Designing a minibinder against a plasmid stabilization protein

The target is a plasmid stabilization protein from Verrucomicrobiota.

Target sequence: MKLVFQREALEEYRDAAAHIAESSAQNSQLFIQRVEAAIAYVLQHPDSNIRGRHGTLRRKVHRQSHWLVYRRLPSDPETIEIIAIAHERRGEEYWEARFRPMEPPATPLK

Starting binder sequence: SEAIEKVQKLLDEVQDMSDRKFRESEERRAENGPNPEAEERDRRILDALAKLPLKIAAILALLIAEEKKKQ

A model of the two together, with the target as the first chain:
Amino acid sequence: MKLVFQREALEEYRDAAAHIAESSAQNSQLFIQRVEAAIAYVLQHPDSNIRGRHGTLRRKVHRQSHWLVYRRLPSDPETIEIIAIAHERRGEEYWEARFRPMEPPATPLK
Amino acid sequence: SEAIEKVQKLLDEVQDMSDRKFRESEERRAENGPNPEAEERDRRILDALAKLPLKIAAILALLIAEEKKKQ
Repeated sequence: MKLVFQREALEEYRDAAAHIAESSAQNSQLFIQRVEAAIAYVLQHPDSNIRGRHGTLRRKVHRQSHWLVYRRLPSDPETIEIIAIAHERRGEEYWEARFRPMEPPATPLK
Repeated sequence: SEAIEKVQKLLDEVQDMSDRKFRESEERRAENGPNPEAEERDRRILDALAKLPLKIAAILALLIAEEKKKQ
């Protein structure tokens, strides 16, 4: 399985780890390790996790308040795209904007 | 800070390399069909390029937290 990240997923991972590290470097290290473990599991068992909206799947990051949201790319199902590392208190809707695979062409002016 | 900006730039560059390598792998497969040796080599490279952004993002998180503690 190949692995790619949406940039927004890496940004929120960074911000979550930084936020946790403000209070506890130890807890930030655990969060980092557990996210890595969740990704490793998804790569080995890509279809074994909970199905969600828009063809996504999700896996709870063990002992953390986060979900790993991913999909198999429609253009290349051998590739896992990590869409979000989503805090559980956020709704599932916030990352749906990342699923705009086609923008309408710009409408010509008058 | 300067250190944060430099590490963020490195992360962006690694992600650009990953995107470029992914496109090249897809183009080769579309043109020539699957080749087991080439697919395995590309998988290993793409796996490393995907894991590297995660490690850099973790380092960047520590730098951001240290900067906030100074303020």

Every structure and every effect on binding described here comes from a computer model, and none has been measured.

The first mutant, L11F, outperforms the starting design in silico. Leu11, on the binder's first helix, only grazes Leu10 on a target helix, whereas Phe11 rests against it. The larger ring probably buries hydrophobic surface that leucine cannot reach. Binder Phe22 and Ala50 also gain contact with the target strand, at Val4 and Phe5 respectively. This mutant becomes the working design.

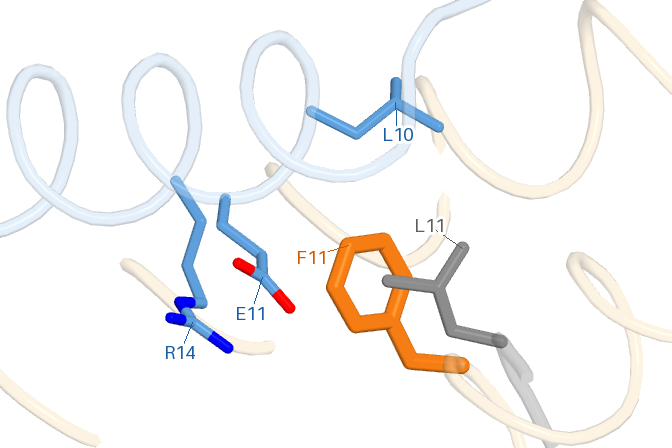
L11F near target Leu10, Glu11 and Arg14, with the old side chain gray, the new one orange and target residues blue. Only one of the repeated predictions is pictured each time, with dashes for its possible hydrogen bonds; a bond that most other predictions lack is treated as absent in the text.

With L54R and L60K, the mutant is far less likely to bind, by the model, and is discarded. On the binder's second helix, Leu54 sits among target Phe5, Tyr13 and Ile39, while Leu60 lies against target Arg14. The mutant cannot be placed reliably on the target. Burying arginine's charge in a hydrophobic patch is a plausible cause, although neither substitution is tested alone.

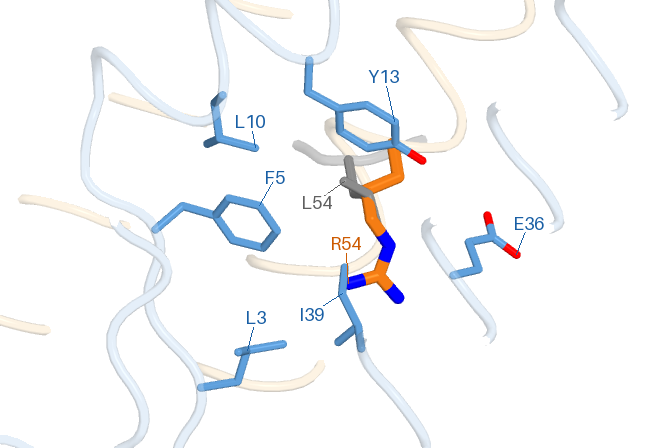
L54R with target Phe5, Tyr13, Ile39 and their neighbors.

The pair A58F and K69N underperforms the working design in silico and is dropped. Binder Phe58 keeps alanine's contact with target Ile32 and also reaches Gln29, but the shorter, neutral Asn69 nearly loses the contact that Lys69 has with target Glu22. Either crowding by the ring or losing a positive charge near that glutamate could be responsible.

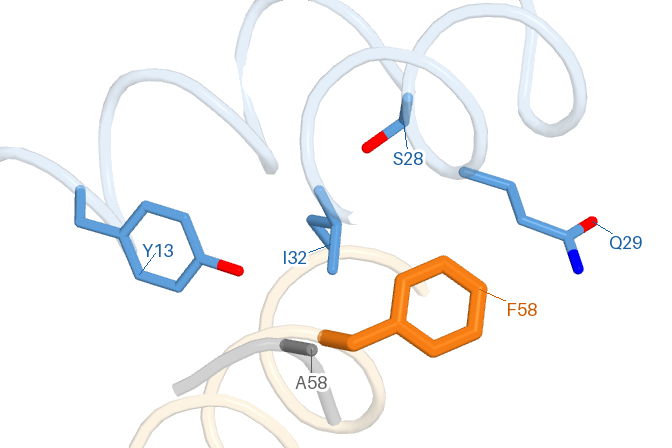
A58F beside target Tyr13, Ser28, Gln29 and Ile32.

Combining R43Y and A65F leaves predicted binding about the same, so the working design stands. Binder Tyr43 lies against target Met1 and Lys2, which arginine only brushes, and Phe65 contacts target Ala21 and Ala25 instead of Ala21 and Glu22. Meanwhile, the salt bridge from binder Glu39 to target Lys2 disappears, along with some second-helix packing. Gains and losses may cancel.

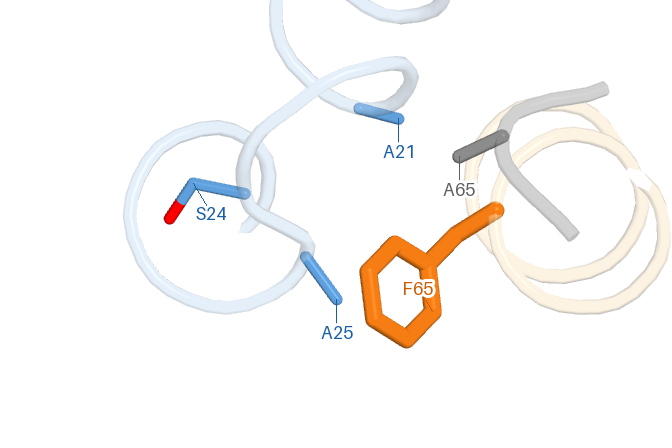
A65F near target Ala21, Ser24 and Ala25, with the old binder laid onto the new pose.

The mutant carrying D19G and K68A is expected to be a weaker binder and is not kept. Both substitutions remove a salt bridge: binder Asp19 pairs with target Arg7, and binder Lys68 with target Glu22. The binder's Asp16 lets go of Arg7 too. Lost charge pairing is the likely cost, and glycine may also loosen the first helix.

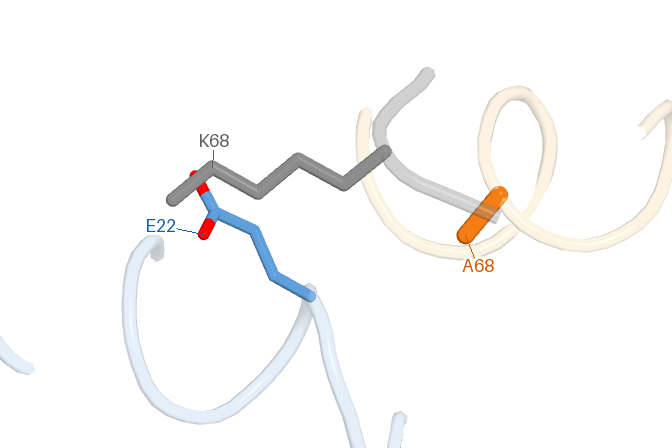
K68A and target Glu22, with the old binder laid onto the new pose.

On its own, A58D underperforms in silico by a wide margin. Binder Asp58 still touches target Ile32, but a carboxylate is costly to strip of water and makes a poor partner for a hydrocarbon side chain. The mismatch seems to spread, since binder Leu54 loses target Phe5 and Ile39. Alanine stays.

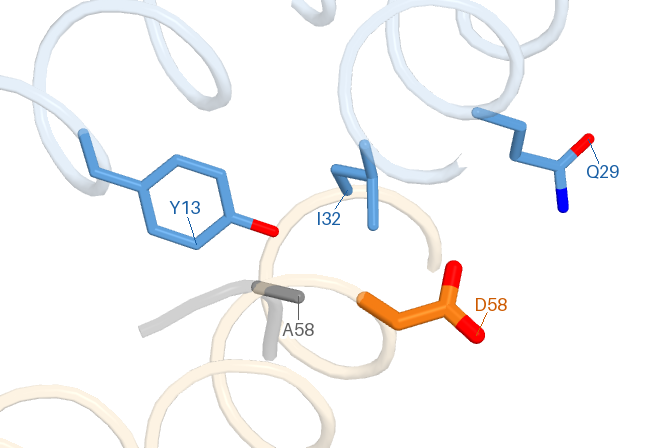
A58D beside target Tyr13, Gln29 and Ile32.

At the same position, A58P makes the design far less likely to bind, by the model, and is rejected. Proline retains the contact with target Ile32, and binder Ala50 loses target Phe5, which hardly explains so large a drop. Proline lacks the backbone amide hydrogen that helices depend on, so it may distort the second helix.

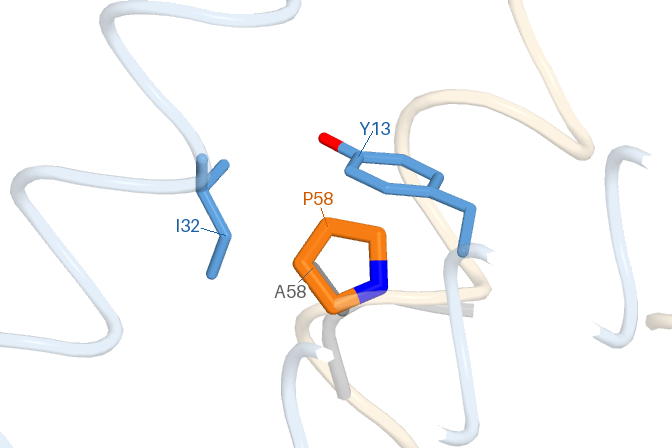
A58P beside target Tyr13 and Ile32.

Together, A65V and K68F are expected to give a much weaker binder, and neither is retained. In the working design, Ala65 lies against target Ala21 and Glu22, and Lys68 pairs with that glutamate. The model finds no dependable placement for the mutant. Phenylalanine cannot form the salt bridge, and branched valine suits helices less well than alanine. Size alone at position 65 is an unlikely explanation, since an earlier mutant tolerates phenylalanine there.

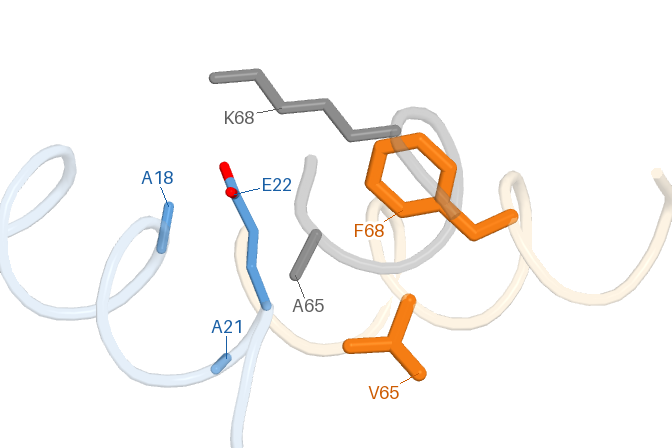
A65V and K68F near target Ala18, Ala21 and Glu22, with the mutant laid onto the earlier design's pose.

With D19E and D47N, the mutant outperforms the working design in silico. Binder Glu19 preserves the salt bridge to target Arg7. On the second helix, Asp47 has no stable partner, but Asn47 hydrogen-bonds to the backbone of target Met1 and Leu3 and lies against Lys2. An amide can both donate and accept hydrogen bonds, which may suit this stretch of backbone, though the effects of the substitutions cannot be separated. Both are carried forward.

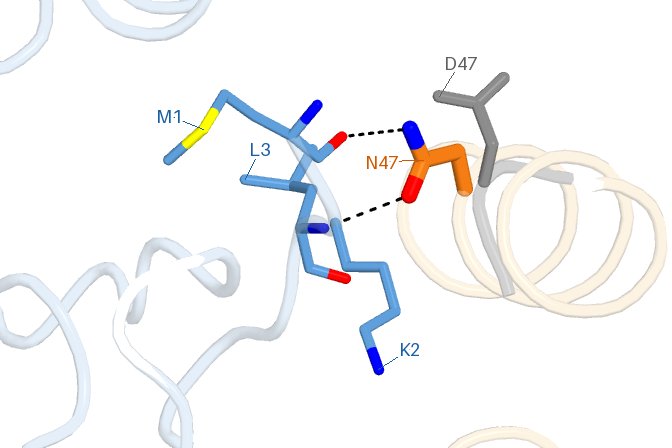
D47N with target Met1, Lys2 and Leu3.

Changing these positions again, with E19S and N47H, is expected to weaken binding greatly. Binder Ser19 scarcely reaches target Arg7 and has no charge to pair with it. His47 gives up the backbone hydrogen bonds and only skims target Leu3 and Leu43. Losing polar anchors on both helices probably explains the drop, and the binder keeps Glu19 and Asn47.

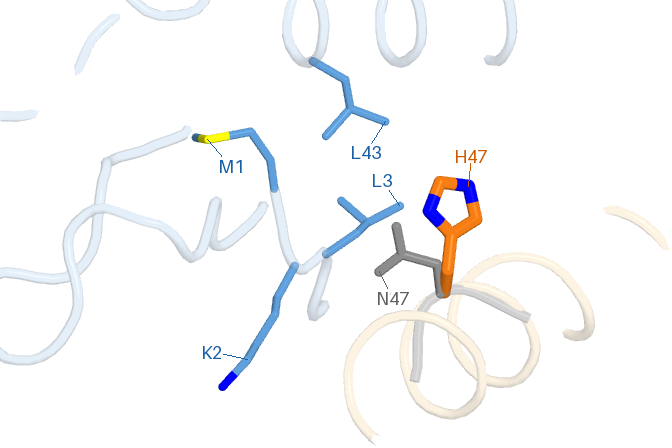
N47H with target Met1, Lys2, Leu3 and Leu43.

The F22L mutant is less likely to bind, by the model. On the first helix, Phe22 spans target Val4, Leu73 and Thr79, whereas leucine reaches only Val4. Being hydrophobic is apparently not enough here, as the side chain must also cover the patch. Phenylalanine remains.

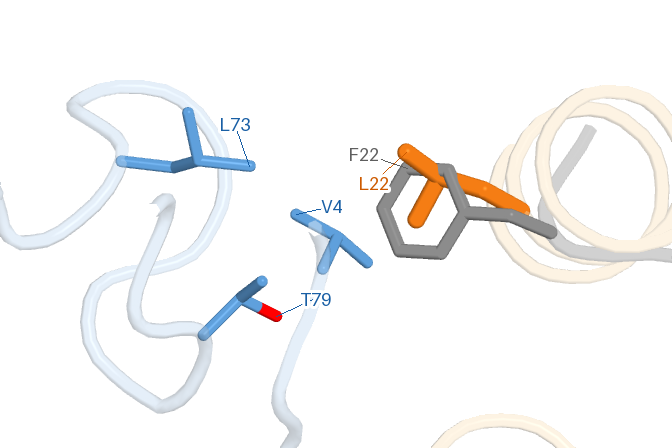
F22L among target Val4, Leu73 and Thr79.

Pairing F22Y with A58M gives a mutant that underperforms in silico and is set aside. Binder Tyr22 keeps target Val4 but trades Leu73 and Thr79 for Met102. Met58 still touches target Ile32, while its neighbors Ala57 and Ala61 lose target Arg14 and Ala17 respectively. The hydroxyl may redirect the ring, or methionine may push the binder and target helices apart.

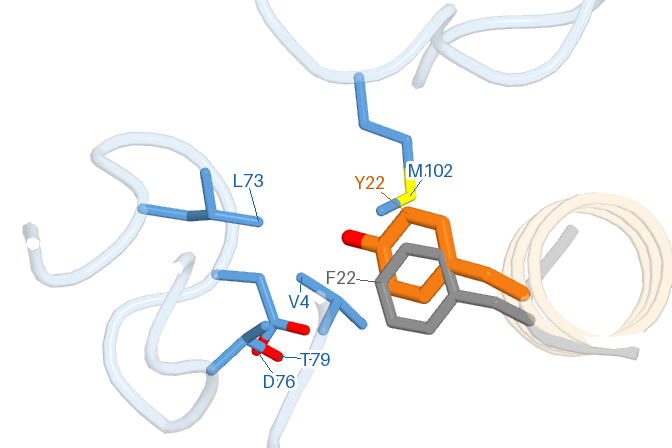
F22Y among target Val4, Leu73, Asp76, Thr79 and Met102.

The mutant with S25A and I59K is expected to be a stronger binder and becomes the working design. Neither position contacts the target consistently, before or after, so the effect appears indirect. Alanine favors helix formation, and lysine suits an exposed surface better than isoleucine. Elsewhere, some packing on target Leu10 and Arg14 is lost, while binder Asp12 gains a salt bridge to target Arg7 and binder Gln15 a hydrogen bond to the backbone of target Phe5.

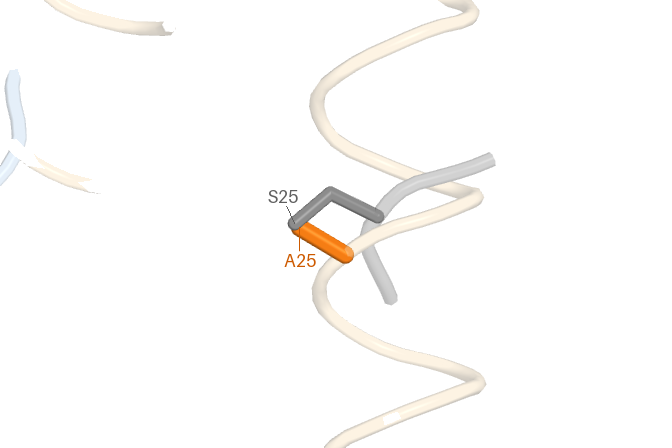
S25A, with no target residue close enough to be drawn.

Reversing a charge with R43E makes binding less likely, by the model, so arginine stays. Both side chains lie against target Met1 and Lys2, and glutamate even adds a hydrogen bond to the Met1 backbone, although binder Ala65 loses target Ala18. These contacts do not clearly explain the result.

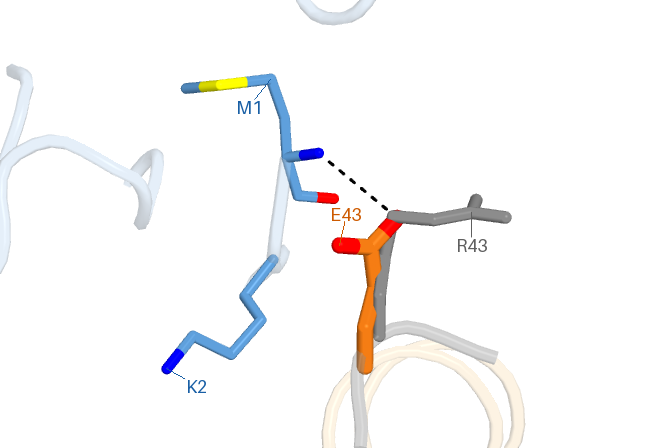
R43E beside target Met1 and Lys2.

The combination of D16Q and L46W underperforms severely in silico and is discarded. Binder Trp46 keeps leucine's contact with target Lys2 and adds a hydrogen bond to the backbone of Leu3. However, Gln16 loses aspartate's salt bridge to target Arg7, and the recently gained bonds of binder Asp12 and Gln15 vanish too. Disruption of this polar network may outweigh the new bond, though tryptophan's bulk could also contribute.

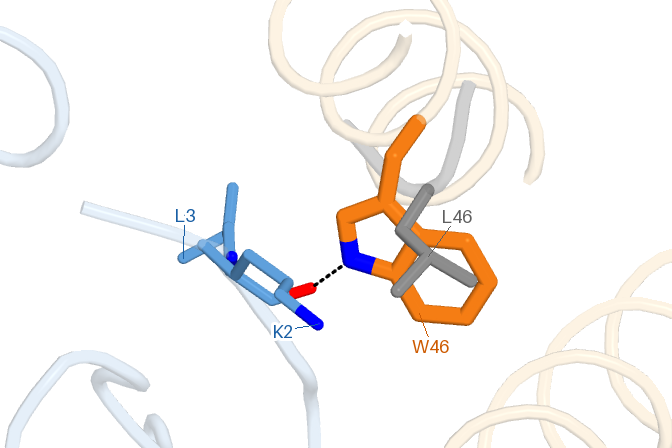
L46W beside target Lys2 and Leu3.

With R43L and L60V, a weaker binder is expected, and the working design is unchanged. Binder Leu43 holds target Lys2 but not Met1, and the shorter Val60 no longer reaches target Arg14. Binder Asp12 and Gln15 again lose their bonds to target Arg7 and Phe5. Reduced reach at either substituted position could be the cause.

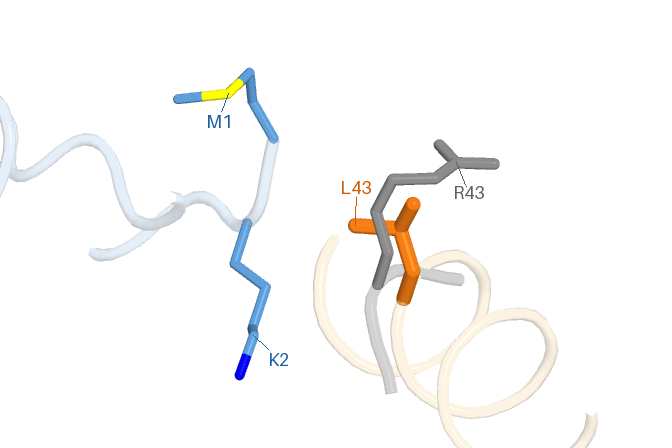
R43L beside target Met1 and Lys2.

Introducing A50G and P53A makes the design more likely to bind, by the model, and both are kept. Binder Gly50 gives up most of alanine's packing on target Leu3 and Phe5, and Ala53, like proline, only grazes target Leu10. The gains lie elsewhere: binder Phe22 reaches target Met102, Leu46 reaches target Val4, and Ala58 reaches target Tyr13. Removing proline may regularize the second helix, and glycine may let it settle closer, but neither is tested separately.

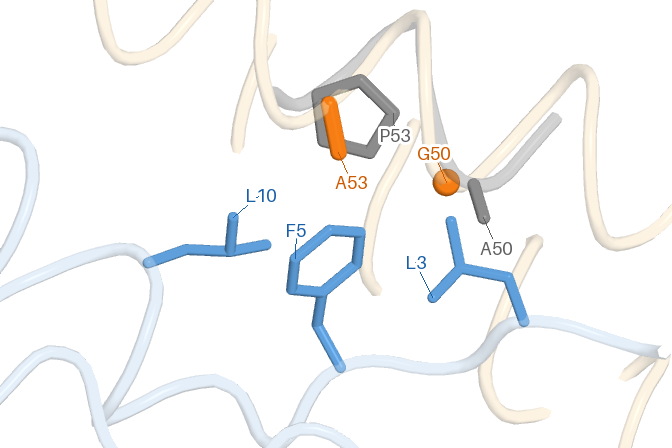
A50G and P53A near target Leu3, Phe5 and Leu10.

The mutant bearing F22I and A61E is expected to be a far weaker binder and is rejected. Binder Phe22 covers target Val4, Leu73 and Met102, and Ala61 fits against target Arg14, Ala17 and Ala18. After the substitutions, the model cannot settle on a binding position. Glutamate probably brings too much bulk and charge to a close helix contact, while isoleucine may lack the ring's reach.

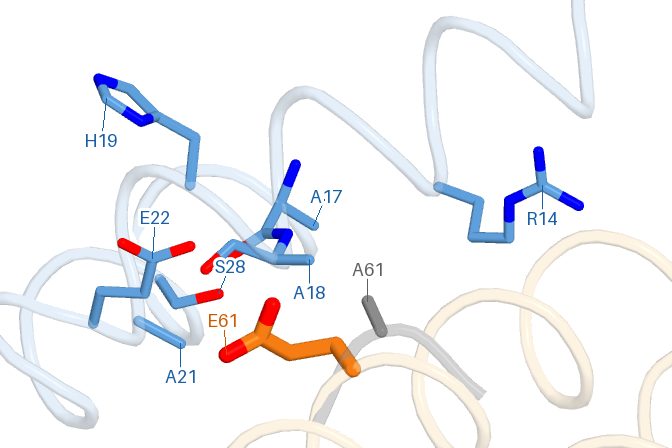
A61E near target Arg14, Ala17 and Ala18, with the mutant laid onto the earlier design's pose.

With F11M and E39V, the mutant underperforms the working design in silico and is dropped. Binder Met11 leaves target Leu10 and merely brushes Glu11 and Arg14. Val39 removes a possible repulsion from target Asp76, but also the salt bridge to target Lys2. Either loss could matter, and the first agrees with the benefit of L11F alone.

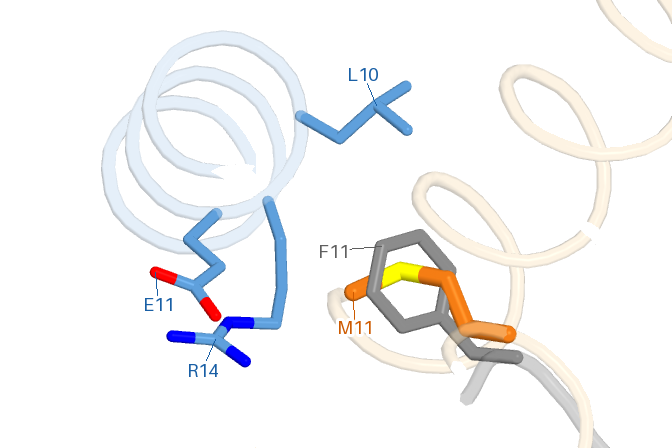
F11M near target Leu10, Glu11 and Arg14.

The best design overall carries L11F, D19E, S25A, D47N, A50G, P53A and I59K. It far outperforms the starting design in silico, and its interface is predicted with confidence.

Final binder sequence: SEAIEKVQKLFDEVQDMSERKFREAEERRAENGPNPEAEERDRRILNALGKLALKIAAKLALLIAEEKKKQ

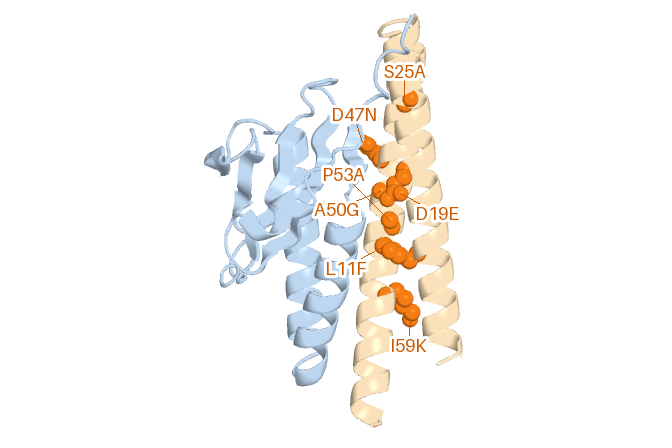
The final complex, with the target pale blue, the binder pale orange and side chains that differ from the start as orange spheres.

Against this target, the predictions favor a binder with well-fitted hydrophobic anchors: Phe11 against target Leu10, Phe22 across target Val4, Leu73 and Met102, and Leu54 among target Phe5, Leu10, Tyr13 and Ile39. They favor alanine at binder positions 58 and 61, where helices meet closely, and leucine at 60 to reach target Arg14. The evidence is clearest for positions 11, 22 and 58, each of which is tested alone.

Around this core, the model prefers matched polar groups. Acidic side chains at binder positions 12, 16 and 19 surround target Arg7, binder Glu39 pairs with target Lys2, and binder Lys68 pairs with target Glu22. At the target's N terminus, binder Asn47 supplies hydrogen bonds to the backbone, and arginine is preferred to glutamate at binder position 43. Ala25 with Lys59, and Gly50 with Ala53, are favored as pairs, perhaps for their effect on the binder's helices.

The predictions argue against charges at binder positions 54, 58 and 61, proline or bulky residues at 58, replacing the phenylalanines at 11 and 22, and removing the partners of target Arg7 and Glu22, even when new contacts appear elsewhere.